# Editing a minibinder against a bacterial DUF328 domain protein

The binder covers a mostly helical surface of its target, a bacterial DUF328 domain protein. One stretch of helix runs from hydrophobic side chains, flanked by charges, to more polar ones, and a neighbouring loop and helical turns complete the site.

Target sequence: MKILFSPSETKIAGGDELKFDKSSLIFPNLYEKRVLALHKFNDFLQNASFDELSKLFGLKKDEEVKYYSNDIFSKPLMKAILRYNGVAYEYLKYRSLDENAQSYIDENTLIFSNLYGSILAKNFIVDYKLKQGENLPDFVFDDFYKQNFSDELDKMLENEDIIDLRAGFYEKFYTIKKPFLTVKFLKNGKVVSHFAKAYRGILLRELAINKVQTIDEFYNLNIKKLKINKIIQKKLRNEIIFDIFE

Starting binder, 71 residues: MTEEEAEEAIRRVDAEKAGYRDAIHALIKANGSLAVQLELLDVLRVVYVELRAQRDELERRLKAAREARRR

Folding the sequences together gives this model.
Amino acid sequence: MKILFSPSETKIAGGDELKFDKSSLIFPNLYEKRVLALHKFNDFLQNASFDELSKLFGLKKDEEVKYYSNDIFSKPLMKAILRYNGVAYEYLKYRSLDENAQSYIDENTLIFSNLYGSILAKNFIVDYKLKQGENLPDFVFDDFYKQNFSDELDKMLENEDIIDLRAGFYEKFYTIKKPFLTVKFLKNGKVVSHFAKAYRGILLRELAINKVQTIDEFYNLNIKKLKINKIIQKKLRNEIIFDIFE
Amino acid sequence: MTEEEAEEAIRRVDAEKAGYRDAIHALIKANGSLAVQLELLDVLRVVYVELRAQRDELERRLKAAREARRR
């Protein structure tokens, strides 16, 4: 089973002084394409105006903009699942999981970074900032990663059950080419963004604790405060509508 | 370091940075062996980052010299 997941704009600082190389990310045969994208990004960081960087990062404070404009190739590395700390990651509580549940997440979770493209949860990344939806003047990240990485993703996912927990923006980076499961969360009949992020983290946590390997095993999960309302099938997409209840 | 010496050093660093920047931009857009392209980019990047740091230090020295003169 593979779980597709979103990155986070918020991240923890720090990491280890490790060498970034072909082993740092999945798809070592695509390493050079990733590094080219990183060089394009880093070149912009070194040469852009404060206003351009402020927009690219979605940040206004001088010290923050300066920190994120530093050479990314000189920054320490950290496992992506530990690096990201947004709402979904806060509710995932990866650090509180036992070793077996952590290993499940590490090996089966694909995070779709706007900067790095598709990575495993265990892959090593820097503390970067790239506001969702931002691009470089002559480089569109989602187009680049969709064009260059889709074939390797199709091969990886060929014999896997797929649960897509990505936010909609990250669908631009890869279109799934086989039947897959996705989710929507309703509170009192309405979509609530905060609960959607929180419950994506909770779902990944439950998948890991229960070592879910198939869609049938997923349907048999009893997740606290969630009840299946209905399932909507459209082409390859099987969307489970969950009701959040007391 | 005098104010004039700092200003001249900054002009010299800015000229070198522009040369390395232009080379990096050309390599990013080049059609060729990606492996060779990335090796050259990494070398040029290291030099460019060092020149940026030198420029920042010179700018700090120039600001300090100007403030000291006004006193």
């Amino acid at each position: 089973m593979k779980i597709l997941f979103s990155p986070s704009e918020t991240k923890i600082a720090g990491g280890d002084e490790l060498k970034f190389d072909k082993s740092s990310l999945i798809f070592p045969n695509l390493y050079e394409k990733r590094v080219l994208a990183l060089h394009k990004f880093n070149d912009f960081l070194q040469n852009a105006s404060f206003d351009e960087l402020s927009k690219l990062f979605g940040l206004k404070k001088d010290e923050e903009v300066k920190y994120y404009s530093n050479d990314i190739f000189s920054k320490p590395l950290m496992k992506a699942i530990l690096r990201y700390n947004g709402v979904a990651y806060e509710y995932l509580k990866y650090r509180s999981l036992d070793e077996n549940a952590q290993s499940y997440i590490d090996e089966n979770t694909l995070i779709f970074s706007n900067l790095y493209g598709s990575i495993l949860a265990k892959n090593f990344i820097v503390d970067y900032k790239l506001k969702q939806g931002e691009n470089l003047p002559d480089f569109v990240f989602d187009d680049f990663y969709k064009q260059n990485f889709s074939d390797e993703l199709d091969k990886m996912l060929e014999n896997e059950d797929i649960i897509d927990l990505r936010a909609g923006f990250y669908e631009k980076f890869y279109t799934i080419k086989k039947p897959f499961l996705t989710v929507k969360f309703l509170k009192n009949g309405k979509v609530v963004s905060h609960f959607a992020k929180a419950y994506r983290g909770i779902l990944l946590r439950e998948l890991a604790i229960n070592k879910v390997q198939t869609i049938d095993e997923f349907y048999n999960l009893n997740i606290k405060k969630l009840k299946i309302n209905k399932i909507i099938q459209k082409k390859l997409r099987n969307e489970i509508i969950f009701d959040i209840f007391e | 370091m005098t104010e004039e010496e700092a200003e001249e050093a900054i002009r010299r660093v800015d000229a070198e940075k522009a040369g390395y920047r232009d080379a990096i931009h050309a390599l990013i857009k080049a059609n060729g062996s990606l492996a060779v392209q990335l090796e050259l980019l990494d070398v040029l990047r290291v030099v460019y980052v060092e020149l940026r740091a030198q420029r920042d230090e010179l700018e700090r020295r120039l600001k300090a010299a100007r403030e000291a003169r006004r006193r």

The binder's second helix supplies most of the contacts, with its first helix alongside. All structures and changes in binding described here are computational predictions, not measurements. Each trial edits the parent, meaning the best design so far.

## Trial 1: leucine in place of Val46, glutamine in place of Tyr48, alanine in place of Val49

Together, these second-helix edits are predicted to be helpful, and the variant becomes the parent. Position 46 makes no lasting contact either way. Gln48 still rests against the target's Gln46 but lacks tyrosine's hydrogen bond to Asn47, and Ala49 no longer reaches Asp71.

On the first helix, Ile28 loses its contacts, while Lys17 gains a hydrogen bond to the target's Gln46 backbone and Arg21 a salt bridge to Asp43. This rearrangement may explain the gain, though no single edit can be credited.

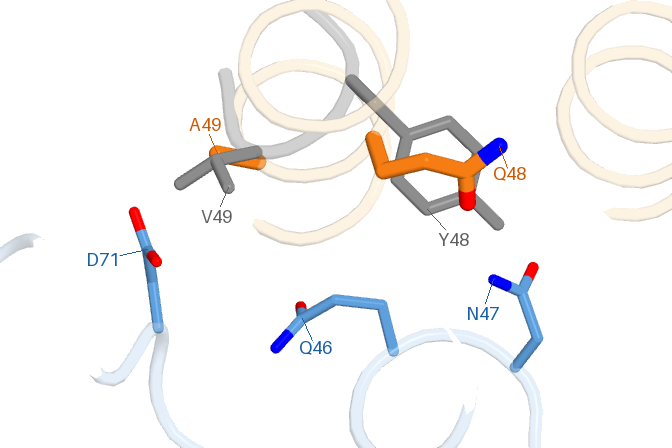
Glutamine in place of Tyr48 and alanine in place of Val49, near the target's Gln46, Asn47 and Asp71, with old side chains gray, new ones orange and target residues blue. The close-ups each come from a single predicted structure, whose polar contacts are dashed; the discussion ignores those that don't recur across predictions.

## Trial 2: glutamate in place of Leu38, glutamate in place of Asp42

The pair is predicted to be very harmful, leaving no reliable binding pose. In the parent, Leu38 nestles against the target's Glu32, Val35 and Leu36, and Asp42 lies against His39. A carboxylate on a hydrophobic patch, beside another acid, is the likelier problem.

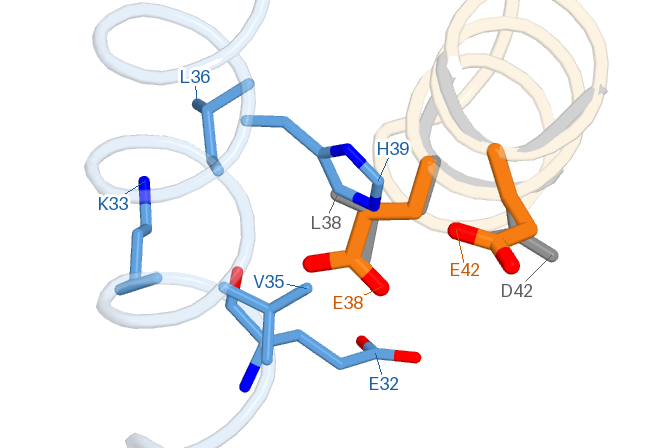
Glutamate in place of Leu38 and Asp42, overlaid on the parent's pose near the target's Glu32, Val35, Leu36 and His39.

## Trial 3: phenylalanine in place of Leu38

This edit is predicted to be severely harmful, and the complex cannot be placed with confidence. Phenylalanine keeps the position hydrophobic, so its larger, flat ring presumably fits the target's Val35 and Leu36 less well than branched leucine.

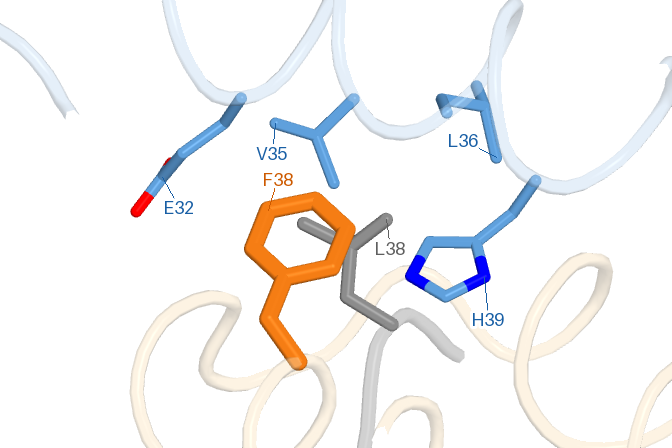
Phenylalanine in place of Leu38, with the target's Glu32, Val35, Leu36 and His39.

## Trial 4: arginine in place of Lys17

Arginine is predicted to be highly harmful here, with no dependable pose. Lys17 donates a hydrogen bond to the target's Gln46 backbone. Arginine retains the charge, but its broader tip may not suit that geometry; the contacts cannot settle this.

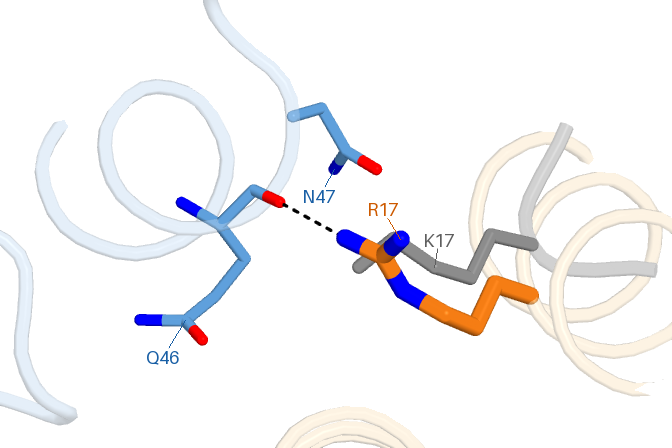
Arginine in place of Lys17, beside the target's Gln46 and Asn47.

## Trial 5: threonine in place of Gln48

Threonine is predicted to be harmless, with no clear gain, so the parent stays. Both side chains lie against the target's Gln46. The binder's Arg52 loses hydrogen bonds to Gln46 and Asn70, and Arg21 fits less closely against Asp43, but Arg45 gains a backbone hydrogen bond with Gln46, perhaps compensating.

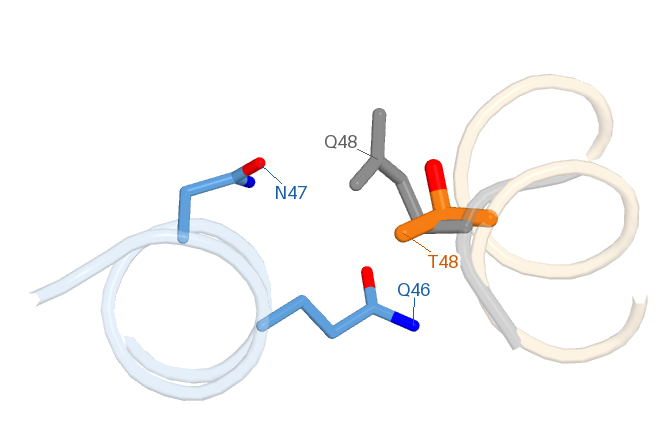
Threonine in place of Gln48, near the target's Gln46 and Asn47.

## Trial 6: tyrosine in place of Leu41

The edit is predicted to be helpful and is carried forward. Leucine contacts only the target's His39, whereas tyrosine spans His39 and Leu36. The longer aromatic side chain probably covers more of the hydrophobic patch next to the binder's Leu38.

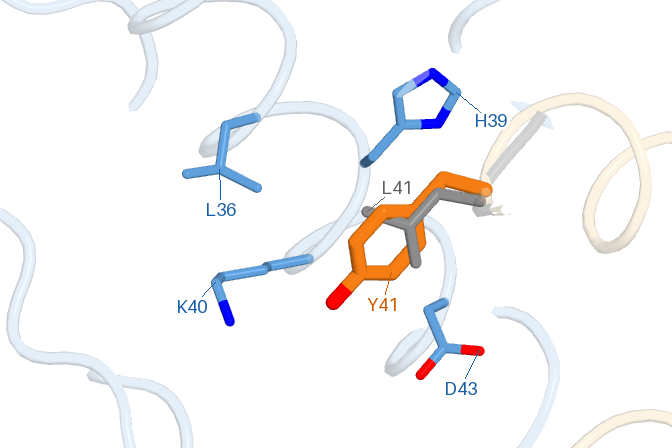
Tyrosine in place of Leu41, with the target's Leu36, His39, Lys40 and Asp43.

## Trial 7: phenylalanine in place of Leu38

With Tyr41 present, phenylalanine is again predicted to be very harmful. The ring keeps leucine's partners on the target and adds His39, but the binder's Leu34 and Tyr41 both lose contact with the target's Leu36. The extra bulk seems to gain contact at its neighbours' expense.

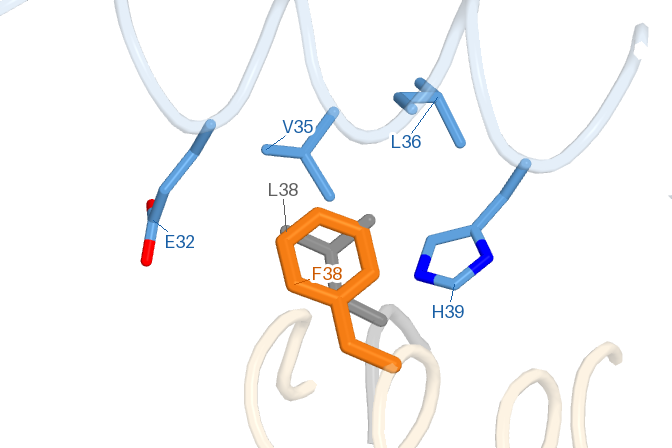
Phenylalanine in place of Leu38, among the target's Glu32, Val35, Leu36 and His39.

## Trial 8: glutamate in place of Arg21, valine in place of Leu34, tyrosine in place of Arg45

The combination is predicted to be severely harmful, and no trustworthy pose emerges. In the parent, Arg21 and Arg45 form salt bridges with the target's Asp43 and Asp71, respectively, while Leu34 covers Glu32, Lys33 and Leu36. The edits reverse one charge, remove another and shorten a hydrophobic side chain; any could be responsible.

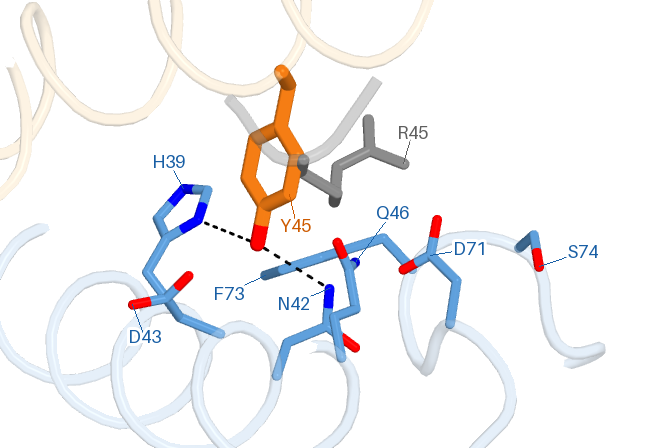
Tyrosine in place of Arg45, near the target's His39, Gln46, Asp71 and Phe73.

## Trial 9: aspartate in place of Ser33, glutamate in place of Asp42

These edits are predicted to be helpful, giving a new parent. The contacts do not explain why: the binder's loop position 33 has no stable partner, and either acid at 42 only grazes the target's His39. The binder's Gln48 and Arg52 even lose some contact. Glu42's presence here does strengthen the case against Glu38 in trial 2.

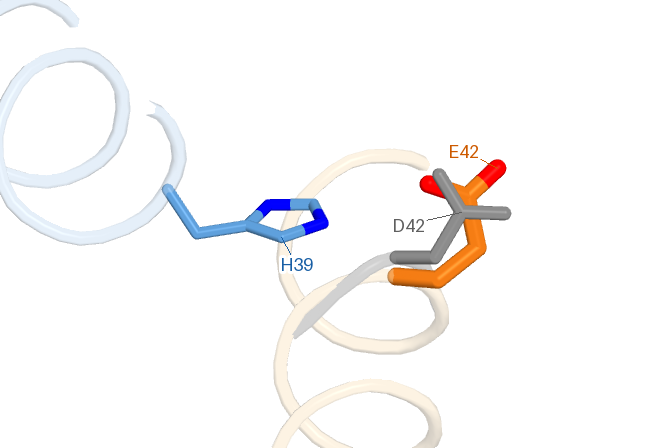
Glutamate in place of Asp42, beside the target's His39.

## Trial 10: phenylalanine in place of Arg21, phenylalanine in place of Arg52

This pair is predicted to be harmful. Phe21 still lies against the target's Asn47 but cannot form a salt bridge with Asp43. Phe52 has no persistent contact, where arginine hydrogen-bonds to the target's Gln46, Ser69 and Asn70. The trial cannot apportion the cost between them.

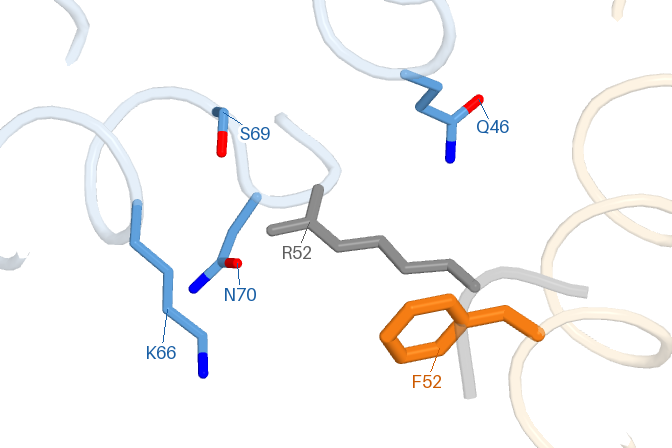
Phenylalanine in place of Arg52, near the target's Gln46, Lys66, Ser69 and Asn70.

## Trial 11: aspartate in place of Glu42, valine in place of Arg52

The variant's edits are predicted to be harmless, but offer no advance and are not kept. Asp42 skims the target's His39 as before. Val52 gives up arginine's hydrogen bonds, while the binder's Arg45 and Gln48 gain contact with the target's Gln46. Arg52 thus appears replaceable, which points toward the lost Arg21 salt bridge in trial 10.

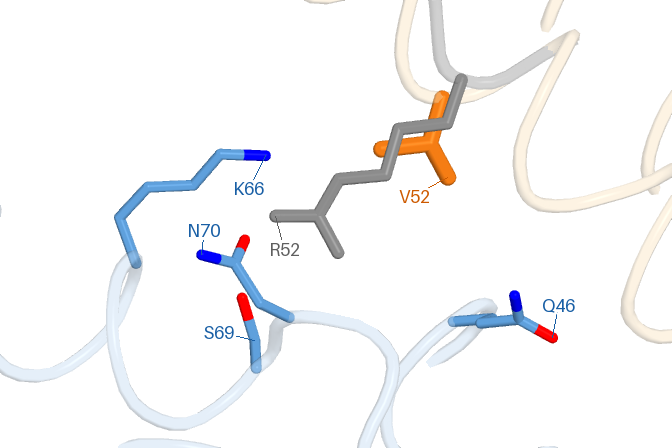
Valine in place of Arg52, with the target's Gln46, Lys66, Ser69 and Asn70.

## Trial 12: glutamine in place of Leu38, serine in place of Arg52

Together they are predicted to be highly harmful. Gln38 retains only the target's Val35, the binder's Leu34 slips off Leu36, and Ser52 merely brushes Gln46. Since position 52 tolerates valine, a polar amide on the hydrophobic patch is the more probable cause.

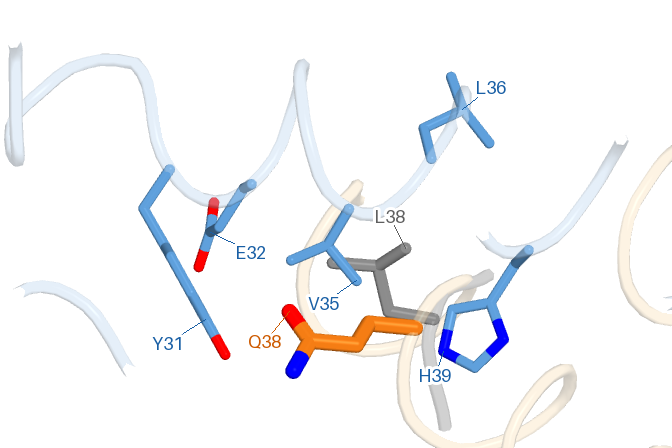
Glutamine in place of Leu38, near the target's Glu32, Val35, Leu36 and His39.

## Trial 13: lysine in place of Ala35, lysine in place of Leu38, serine in place of Gln48

This set is predicted to be very harmful. Lys35 lies against the target's Glu32 but approaches the like-charged Lys22, and Ser48, like glutamine, makes only glancing contact. Lys38 reaches the target's Glu32 and Val35, yet neither it nor Leu34 holds Leu36. Loss of that packing recurs from trials 7 and 12, suggesting a shared cause.

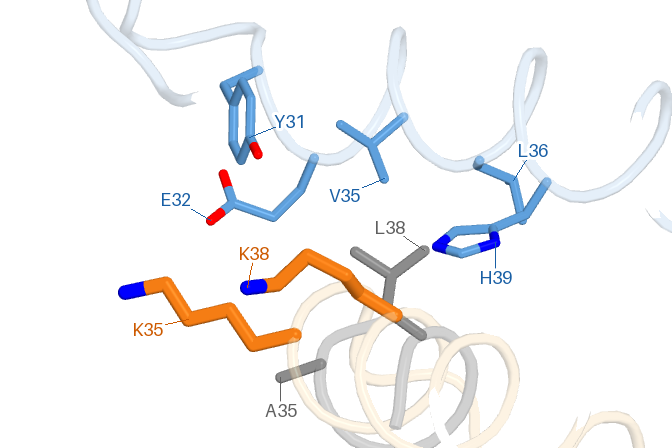
Lysine in place of Leu38 and Ala35, with the target's Glu32, Val35, Leu36 and His39.

## Trial 14: glutamate in place of Leu38, glutamine in place of Glu42, methionine in place of Arg52

The result is predicted to be severely harmful, with the pose left uncertain. Position 42 has little contact to lose, and methionine cannot reproduce Arg52's hydrogen bonds. As in trial 2, the main suspect is a charge against the target's Val35 and Leu36.

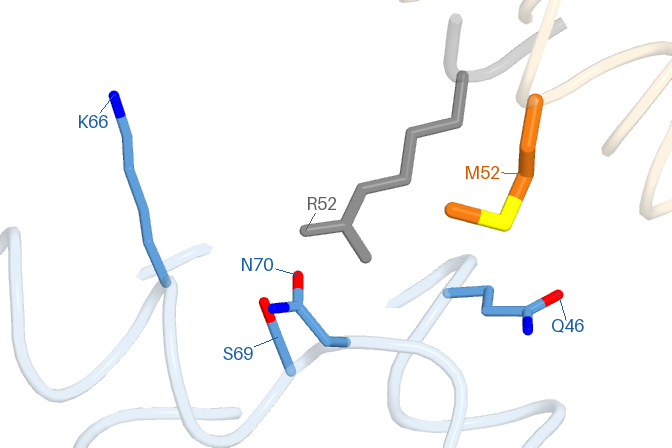
Methionine in place of Arg52, near the target's Gln46, Lys66, Ser69 and Asn70.

## Trial 15: lysine in place of Leu38, phenylalanine in place of Leu44

These edits are predicted to be highly harmful, and no convincing pose results. Leu44 only skirts the target's Asp43, although a ring there might crowd it. Lysine again removes Leu38's branched hydrophobic tip, the likelier source of the damage.

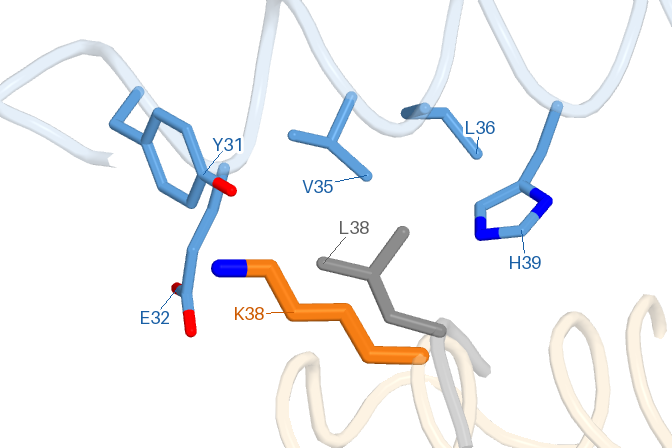
Lysine in place of Leu38, overlaid on the parent's pose beside the target's Glu32, Val35 and Leu36.

## Trial 16: glutamine in place of His25, valine in place of Ala49

The pair is predicted to be helpful, and both edits pass into the parent. Gln25 preserves histidine's hydrogen bond to the target's Asp43. Valine, the original residue at 49, restores packing against Asp71, and the binder's Gln48 settles back against Gln46. Fuller packing may account for the gain, though neither edit is tested alone.

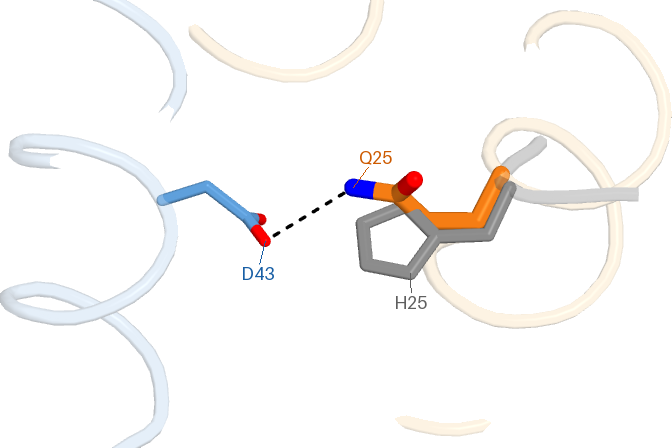
Glutamine in place of His25, beside the target's Asp43.

## Trial 17: arginine in place of Val36

Arginine is predicted to be harmless but no improvement, and valine stays. Neither side chain makes lasting contact with the target, which probably explains the indifference.

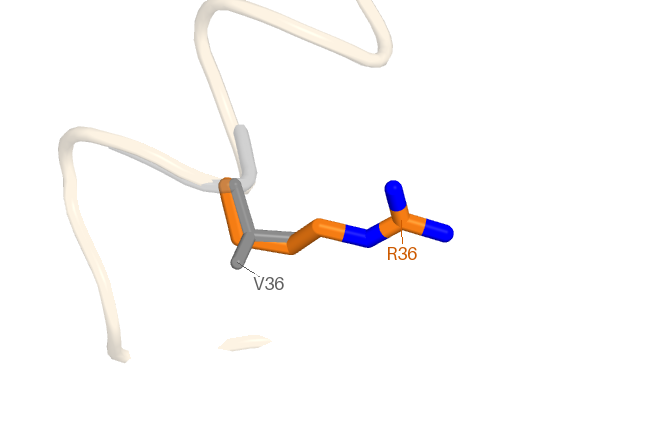
Arginine in place of Val36, with no target residue near enough to draw.

## The resulting design

The best design is that of trial 16. It differs from the start by Gln25, Asp33, Tyr41, Glu42, Leu46 and Gln48, and is predicted to bind far better, with a confidently modelled interface.

Final sequence: MTEEEAEEAIRRVDAEKAGYRDAIQALIKANGDLAVQLELYEVLRLVQVELRAQRDELERRLKAAREARRR

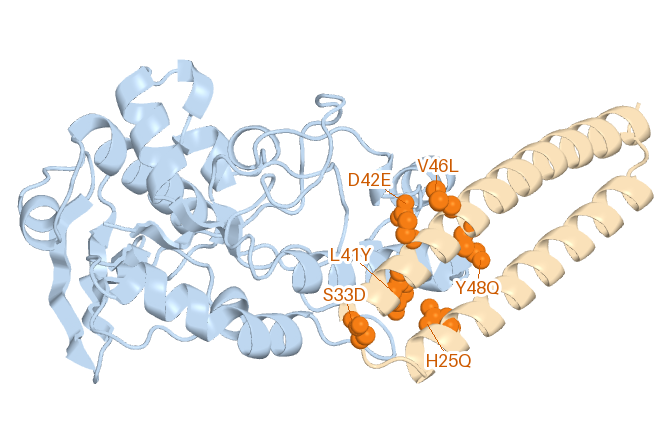
The final complex, with the target pale blue, the binder pale orange and side chains that differ from the start as orange spheres.

## What this target wants from a binder

The predictions favor close hydrophobic packing over the target's Val35 and Leu36. The binder's Leu38 is central, flanked by Leu34 and by Tyr41, whose ring also covers the target's His39. Every variant with an aromatic, polar or charged residue at 38 fares much worse, though only phenylalanine is tested alone.

Further along, the predictions favor Arg21 and Arg45 opposite the target's Asp43 and Asp71, with a hydrogen-bonding side chain at binder position 25 and valine at 49; the evidence for these comes from combined edits. Lysine at 17 is strongly preferred to arginine. Binder positions 36, 42, 48 and 52 appear more forgiving, despite Arg52's hydrogen bonds. The changes to avoid are those that uncover the target's Leu36 or remove the positive partners of its aspartates.